Refining a minibinder against an archaeal ACT domain protein

The starting design is an 83-residue minibinder that lies across an ACT domain-containing protein from a Euryarchaeota archaeon. Nothing here was measured in an experiment: all structures and binding effects are computed predictions.

Target sequence: MSLLRGVVSLKQFEIFIKNRPGELARVAEALAANGINIVAIASERTRKPMIKIVTNDEQSTQSALSNGKFKFEEHELIVLELSDSPGELVKIARKLANRGLNVESIHILGRQDEYTRIGIVVDNIEKAKDALRL

Starting binder sequence: MYLEFIYKKAEKAAEERFEEHGYAEDLDSLSVSISIEENGKVDVLAILIKKEDGKTYLVHPFILLDKDGEVLSPSNVISVEIN

This is the structural model for those sequences.
Amino acid sequence: MSLLRGVVSLKQFEIFIKNRPGELARVAEALAANGINIVAIASERTRKPMIKIVTNDEQSTQSALSNGKFKFEEHELIVLELSDSPGELVKIARKLANRGLNVESIHILGRQDEYTRIGIVVDNIEKAKDALRL
Amino acid sequence: MYLEFIYKKAEKAAEERFEEHGYAEDLDSLSVSISIEENGKVDVLAILIKKEDGKTYLVHPFILLDKDGEVLSPSNVISVEIN
């Protein structure tokens, strides 16, 4: 049930940046100049300097980043709507781990009433969809 | 720039939350994700992975910030074994 709402083809843009101040601002300004809204931003300490974003317009984002000469990769998201019950995220993580799948990224995409929208990037999206019965 | 400012606030709030609950030594795996609501509040999902005795735990608070980065949500974390 909590897995069916919001299942759409969204993308994460993983943007490789220099390890210095102002890189997120540079990305955000390039997107804003093209009317693109950032839905989610994530980063991890154990990774190379990079910014992971989800936007409201994947095609325009791809073009804006390319025109701005950013180095980036695109990854498909699995979008899930989870209830606020404790352990919902862990249930997903456990199902994926039982299939030997790695979660590369987790994004909070928004909250609405009693539901939290989460986007995940996995190392094998087709196997992950099977594991989650999507 | 506001996005850098607020992301840094979210990261600090996450670090403080984990430190308050005994996870100060696990912060190397810290991952922080934010989404800004239309009303200006900021939804934060913070995650770290703790490995102990051959088991893996996912530790994740959800944190709510106001537009200035001040914490609005209660101080809690959720830690659950995933394997």

The binder's first strand pairs with a target strand, making backbone hydrogen bonds from Val32 and Ile34 to target Ser43 and Ile41. Its first helix rests Leu3 and Tyr7 against target Ile41 and its neighbours, while Glu11 and Glu15 form salt bridges with target Arg45. Binder Leu45, Ile47 and Phe62 cover a hydrophobic patch around target Ile106 and Ile108. Binder His60, Ile78 and Val80 meet the target helix carrying Pro86, Leu89 and Val90.

Each round mutates the best design so far and is compared with it. Mutations carry forward only when the variant ranks higher.

1. Glutamate 4 to glutamine, glutamate 11 to tryptophan and phenylalanine 62 to isoleucine together leave the ranking about the same. In the binder's first helix, Gln4 loses the hydrogen bond to target Gly22, while Trp11 trades the salt bridge with target Arg45 for packing there and a hydrogen bond to target Ser43. Ile62 shifts from target Ile108 and Thr116 to Arg111. Gains may offset losses.

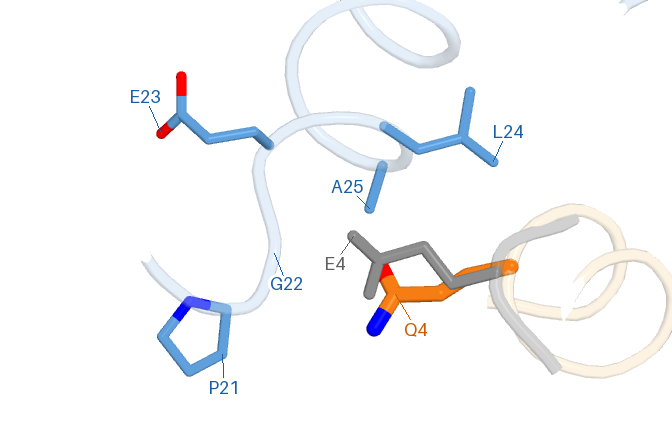
Glutamate 4 to glutamine near target Gly22 and Leu24, with the old side chain gray, the new one orange and target residues blue. Only one of the repeated predictions is pictured each time, with dashes for its possible hydrogen bonds; some don't hold up in repeat predictions, and the text doesn't count them.

2. With glutamate 11 to proline, serine 35 to threonine and valine 80 to phenylalanine, the design ranks lower. Pro11 cannot make the salt bridge to target Arg45, and proline tends to disrupt helices. Thr35 bonds to the backbone of target Ile108 instead of Val39 and Leu109, while Phe80 still meets target Val90. Either change in polar contacts could contribute.

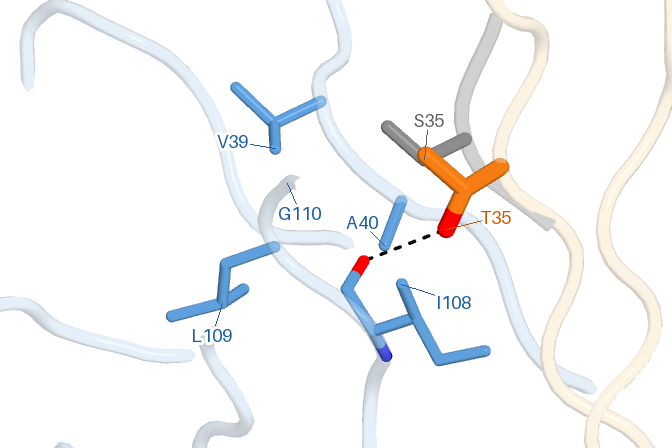
Serine 35 to threonine beside target Val39, Ile108 and Leu109.

3. Leucine 45 to glutamine, alone, is predicted to bind much more weakly. From the binder's second strand, Gln45 still touches target Ile108 and also reaches Ile106, but it puts a polar amide against hydrocarbon side chains. Shedding water without finding a hydrogen-bond partner is probably costly. Binder Leu30 also loses its backbone bond to target Arg45.

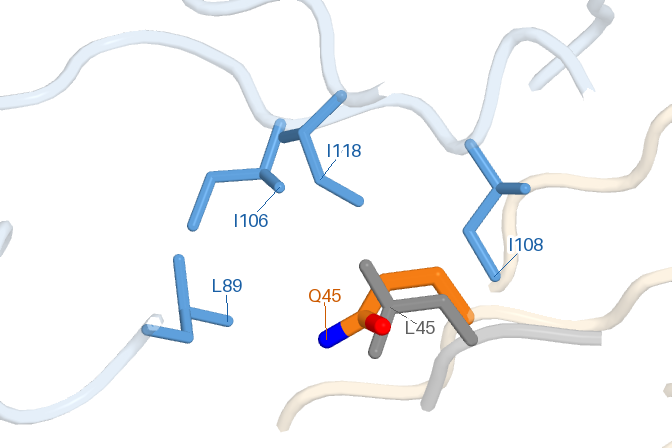
Leucine 45 to glutamine among target Leu89, Ile106, Ile108 and Ile118.

4. Leucine 45 to aspartate also ranks far lower. Where leucine lay against target Ile108 there is now a short, charged side chain, and the binder can no longer be placed reliably. The likely cause is that a carboxylate suits this oily patch poorly.

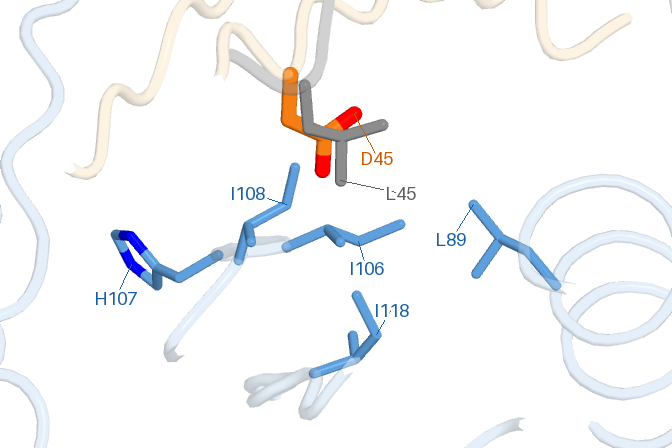
Leucine 45 to aspartate near target Leu89, Ile106 and Ile108.

5. Combining leucine 3 to glutamine, isoleucine 34 to tyrosine and leucine 45 to phenylalanine gives much weaker predicted binding. The original residues contacted target Leu24, Ile41 and Ile108, but the variant's position is too uncertain to read new contacts. Added polarity at position 3 or aromatic crowding at the other sites could be responsible.

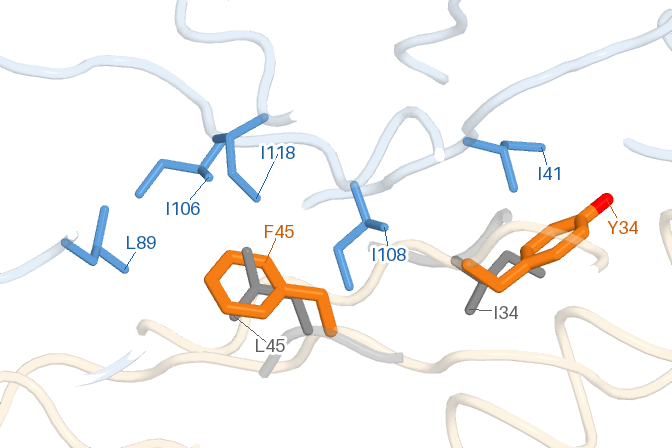
Leucine 45 to phenylalanine and isoleucine 34 to tyrosine, with target Ile41, Ile106 and Ile108.

6. The design carrying glutamate 15 to aspartate, leucine 27 to methionine and leucine 45 to glutamine ranks far lower. Asp15 keeps the salt bridge to target Arg45, and Met27, in a loop, only brushes that arginine, as leucine did. Gln45 again faces target Ile106 and Ile108, and round 3 suggests that it is enough to explain the drop.

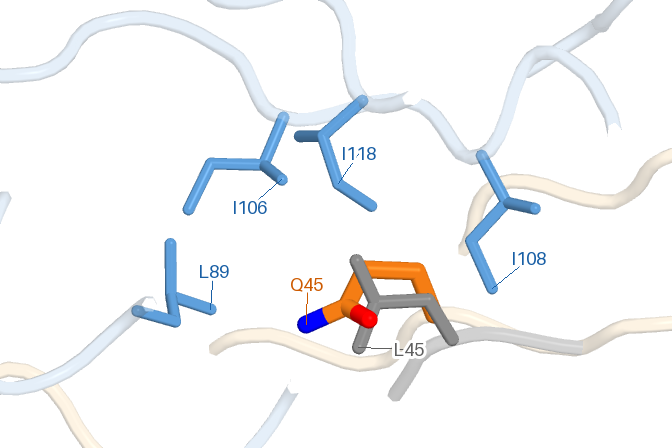
Leucine 45 to glutamine beside target Ile106 and Ile108.

7. Aspartate 28 to proline, isoleucine 34 to valine and leucine 45 to glutamate rank far lower as a set. No dependable binding arrangement emerges. Binder Asp28 had little contact to lose, whereas Ile34 and Leu45 lay against target Ile41 and Ile108. Given round 4, the charge at position 45 is the leading suspect, though it is not tested alone.

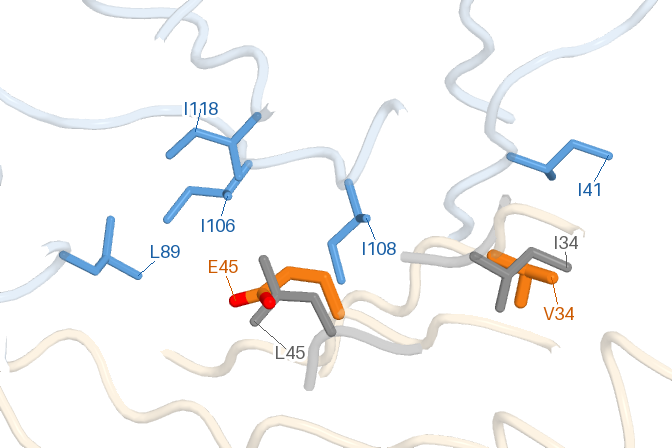
Leucine 45 to glutamate and isoleucine 34 to valine, with target Ile41, Ile106 and Ile108.

8. Changing isoleucine 82 to leucine makes little difference to the ranking. Both side chains, near the binder's C terminus, only skim the target helix around Ala93 and Arg94. Exchanging similar hydrophobic residues at such a loose contact plausibly matters little.

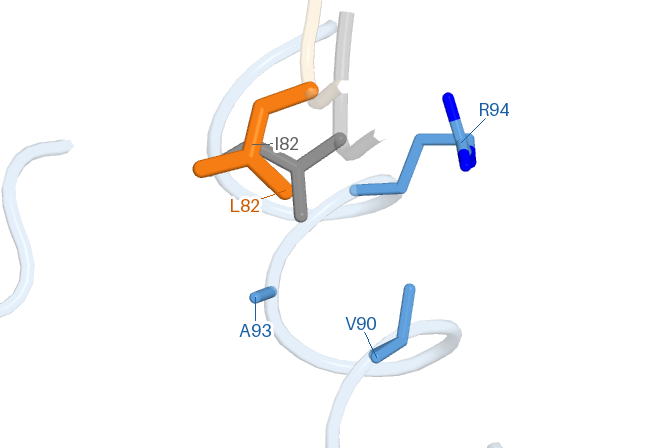
Isoleucine 82 to leucine near target Val90, Ala93 and Arg94.

9. After tyrosine 7 to methionine, serine 35 to leucine and phenylalanine 62 to asparagine, the binder is predicted to bind much more weakly. Met7 loses the hydrogen bond to target Ser43 and only grazes Ile41. Leu35 has no hydroxyl, and the bonds to the backbone of target Val39 and Leu109 disappear. Asn62 leaves target Ile108 and finds no lasting partner. These losses may add up.

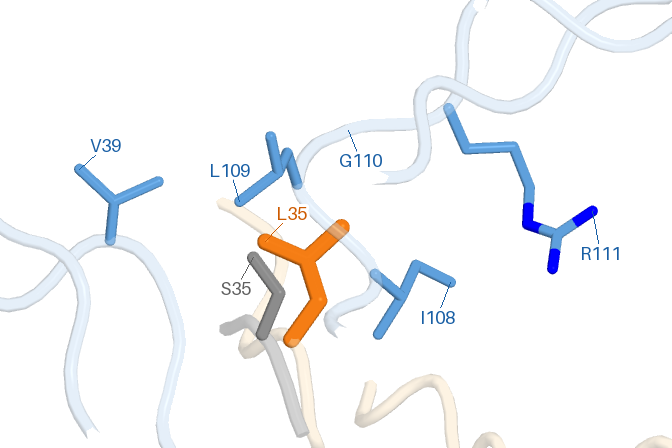
Serine 35 to leucine beside target Val39, Ile108, Leu109 and Gly110.

10. Valine 80 to tyrosine ranks about level with the best design so far. From the binder's last strand, the ring keeps the contact with target Val90 and extends to Gly87. There seems to be room for bulk here, but added contact does not guarantee a gain.

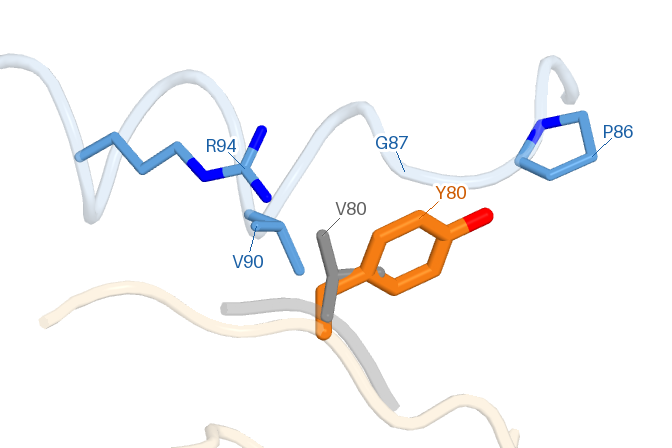
Valine 80 to tyrosine near target Gly87 and Val90.

11. Predicted binding is weaker with valine 32 to tyrosine. The backbone hydrogen bond to target Ser43 survives, and the ring adds packing against that serine, so the contacts do not explain the decline. The larger side chain may fit poorly within the binder itself.

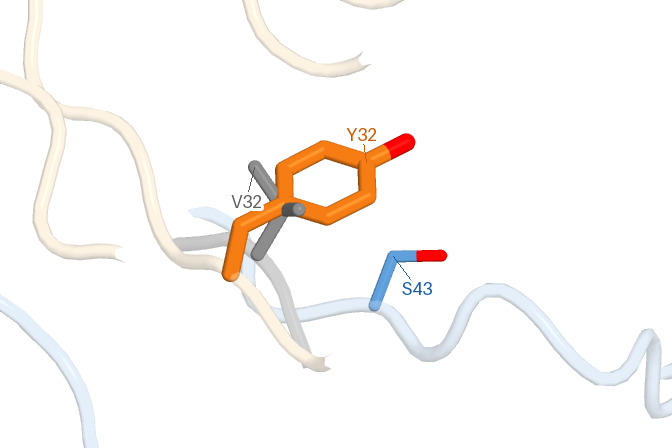
Valine 32 to tyrosine beside target Ser43.

12. Glutamate 4 to alanine, glutamate 11 to asparagine and phenylalanine 62 to leucine lower the ranking. Ala4 still touches target Leu24 but loses the hydrogen bond to Gly22. Neutral Asn11 gives up the salt bridge with target Arg45, and Leu62 hardly reaches target Ile108 and Thr116. Round 1 changed the same positions without a drop, perhaps because it supplied more replacement contacts.

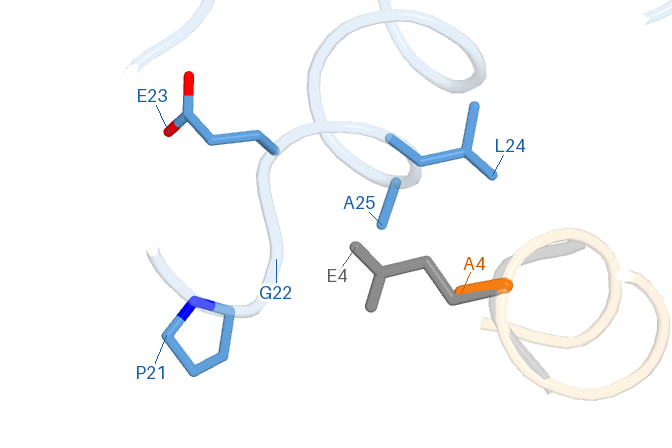
Glutamate 4 to alanine near target Gly22 and Leu24.

13. Valine 80 to leucine is predicted to bind more tightly, and becomes the best design so far. The partner is still target Val90, so no new contact accounts for the gain. Leucine's longer, flexible side chain may fit that hydrophobic surface more snugly than either valine or the flat tyrosine ring.

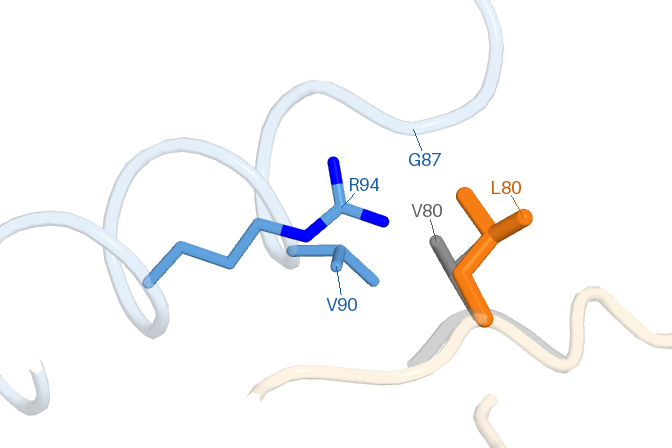
Valine 80 to leucine near target Gly87, Val90 and Arg94.

14. On the Leu80 design, serine 33 to isoleucine, isoleucine 34 to phenylalanine and histidine 60 to methionine rank far lower. Previously, binder Ser33 bonded to the backbone of target Ile108, Ile34 paired with target Ile41, and His60 touched target Leu89. The variant cannot be positioned with confidence. Extra bulk along the pairing strand may obstruct it, but no mutation is isolated.

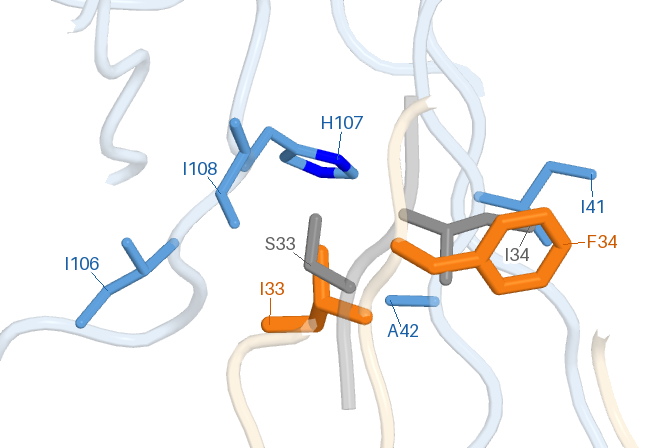
Serine 33 to isoleucine and isoleucine 34 to phenylalanine, with target Ile41, Ala42, His107 and Ile108.

15. Isoleucine 34 to valine, leucine 58 to tyrosine and isoleucine 82 to threonine weaken predicted binding. Val34 keeps the backbone bond to target Ile41 but loses the packing against it. Tyr58 leaves target Val90 and only brushes Val103, while Thr82 settles against target Ala97. The lost hydrophobic contacts may outweigh that addition.

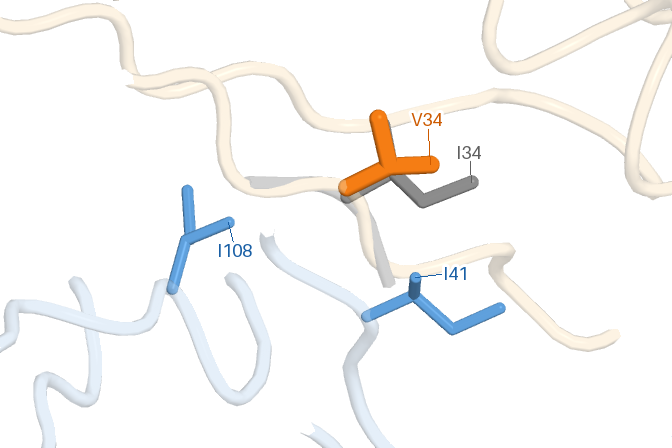
Isoleucine 34 to valine near target Ile41 and Ile108.

16. With histidine 60 to phenylalanine, asparagine 76 to proline and leucine 80 to valine, the design ranks higher and becomes the best design so far. On the binder's third strand, His60 touched only target Leu89, whereas Phe60 spans Pro86, Leu89 and Val90. Pro76, like the asparagine, makes no persistent target contact, and the restored Val80 meets target Val90 and Arg94. A nonpolar ring against a hydrophobic helix face is an appealing explanation, but the mutations share the credit.

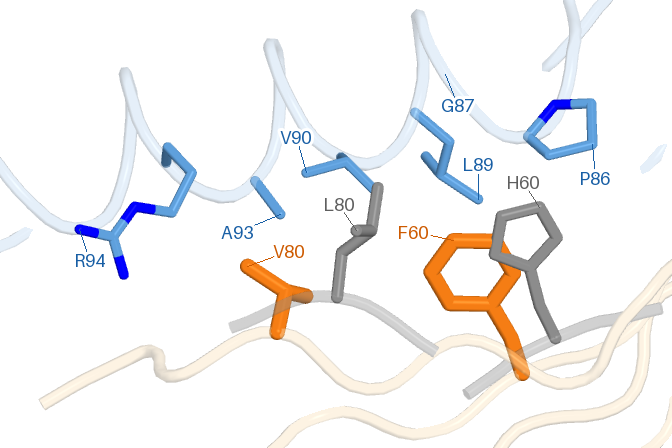
Histidine 60 to phenylalanine and leucine 80 to valine, with target Pro86, Leu89, Val90 and Arg94.

17. Isoleucine 78 to glutamine leaves predicted binding essentially unchanged. Isoleucine only skimmed target Pro86 and Val90, while glutamine rests against Val90 and hydrogen-bonds to the backbone of target Gly87. However, binder Phe60 and Phe62 both lose contact with target Pro86, which may cancel the benefit.

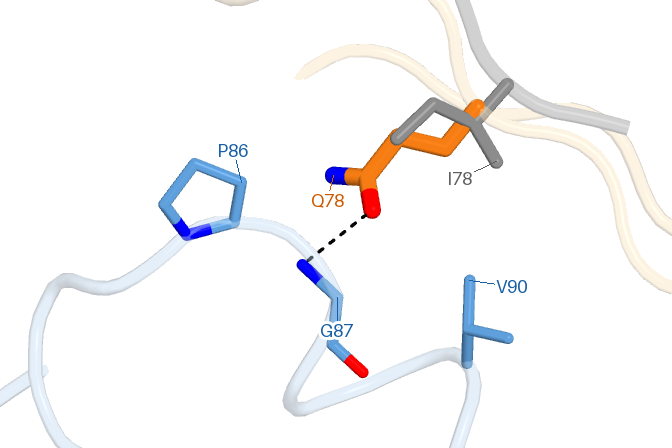
Isoleucine 78 to glutamine beside target Pro86, Gly87 and Val90.

18. The ranking again holds steady with serine 29 to threonine, aspartate 43 to asparagine and isoleucine 78 to glutamine. Thr29 gains a loop contact with target Thr46, and Gln78 repeats the previous round's exchange. Asn43 lies against target Ile108 and Arg111 just as aspartate did, suggesting that the negative charge is dispensable here.

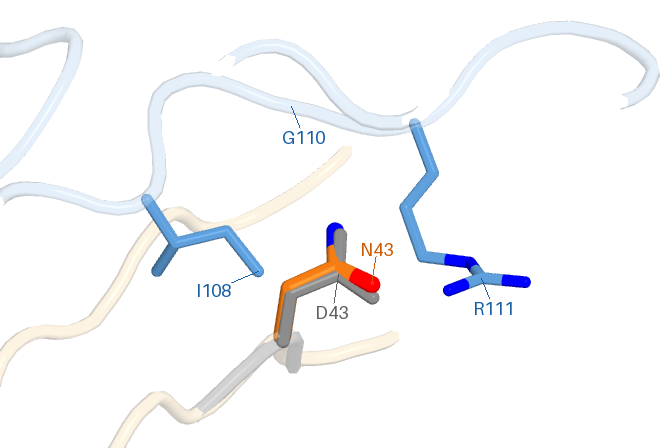
Aspartate 43 to asparagine near target Ile108, Gly110 and Arg111.

19. Aspartate 28 to glutamate ranks about the same. This loop residue keeps its charge and its faint contact with target Arg45, now also grazing Thr46. It probably sits too far out for the extra length to matter.

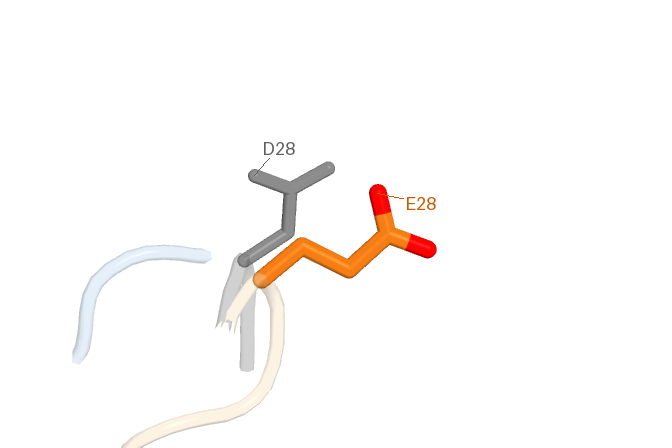
Aspartate 28 to glutamate, with no target residue close enough to be drawn.

The best design overall comes from round 16. It ranks far higher than the start, and its interface is predicted with confidence. Because position 80 returns to valine, it differs from the start only by histidine 60 to phenylalanine and asparagine 76 to proline.

Final binder sequence: MYLEFIYKKAEKAAEERFEEHGYAEDLDSLSVSISIEENGKVDVLAILIKKEDGKTYLVFPFILLDKDGEVLSPSPVISVEIN

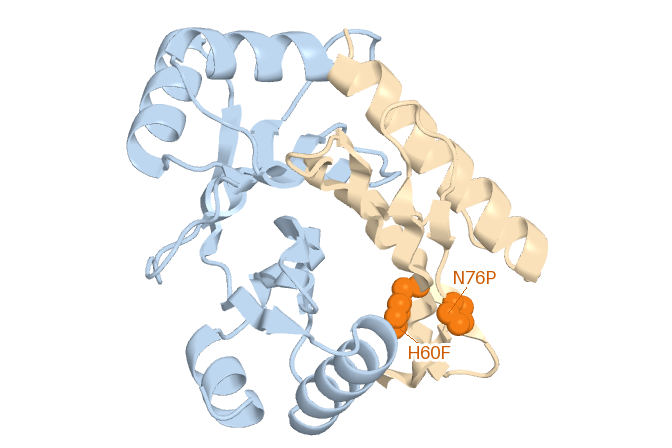
The whole final complex, with the target pale blue, the binder pale orange and the side chains that differ from the start as orange spheres.

For this target, the predictions favor hydrophobic cover over the surface formed by its Pro86, Leu89, Val90, Ile106 and Ile108. The clearest preference is for leucine at binder position 45, where glutamine or aspartate alone is very costly. Ile47, Phe60 and Phe62 complete that cover, although the phenylalanines are never tested singly. Valine or leucine serves at position 80, and tyrosine brings no advantage.

The predictions also favor keeping the pairing strand as it is: Val32 and Ile34 along target Ser43 and Ile41, with small, hydrogen-bonding serines at positions 33 and 35. Variants with bulkier residues there rank lower, though only tyrosine at position 32 is isolated. In the first helix, the best design retains Leu3 and Tyr7 against target Ile41, Glu4 by target Gly22, and Glu11 and Glu15 facing target Arg45. Binder positions 28, 29, 43, 78 and 82 appear tolerant of modest changes. The main things to avoid are polar or charged side chains at binder position 45, crowding along the pairing strand, and giving up contacts without replacing them.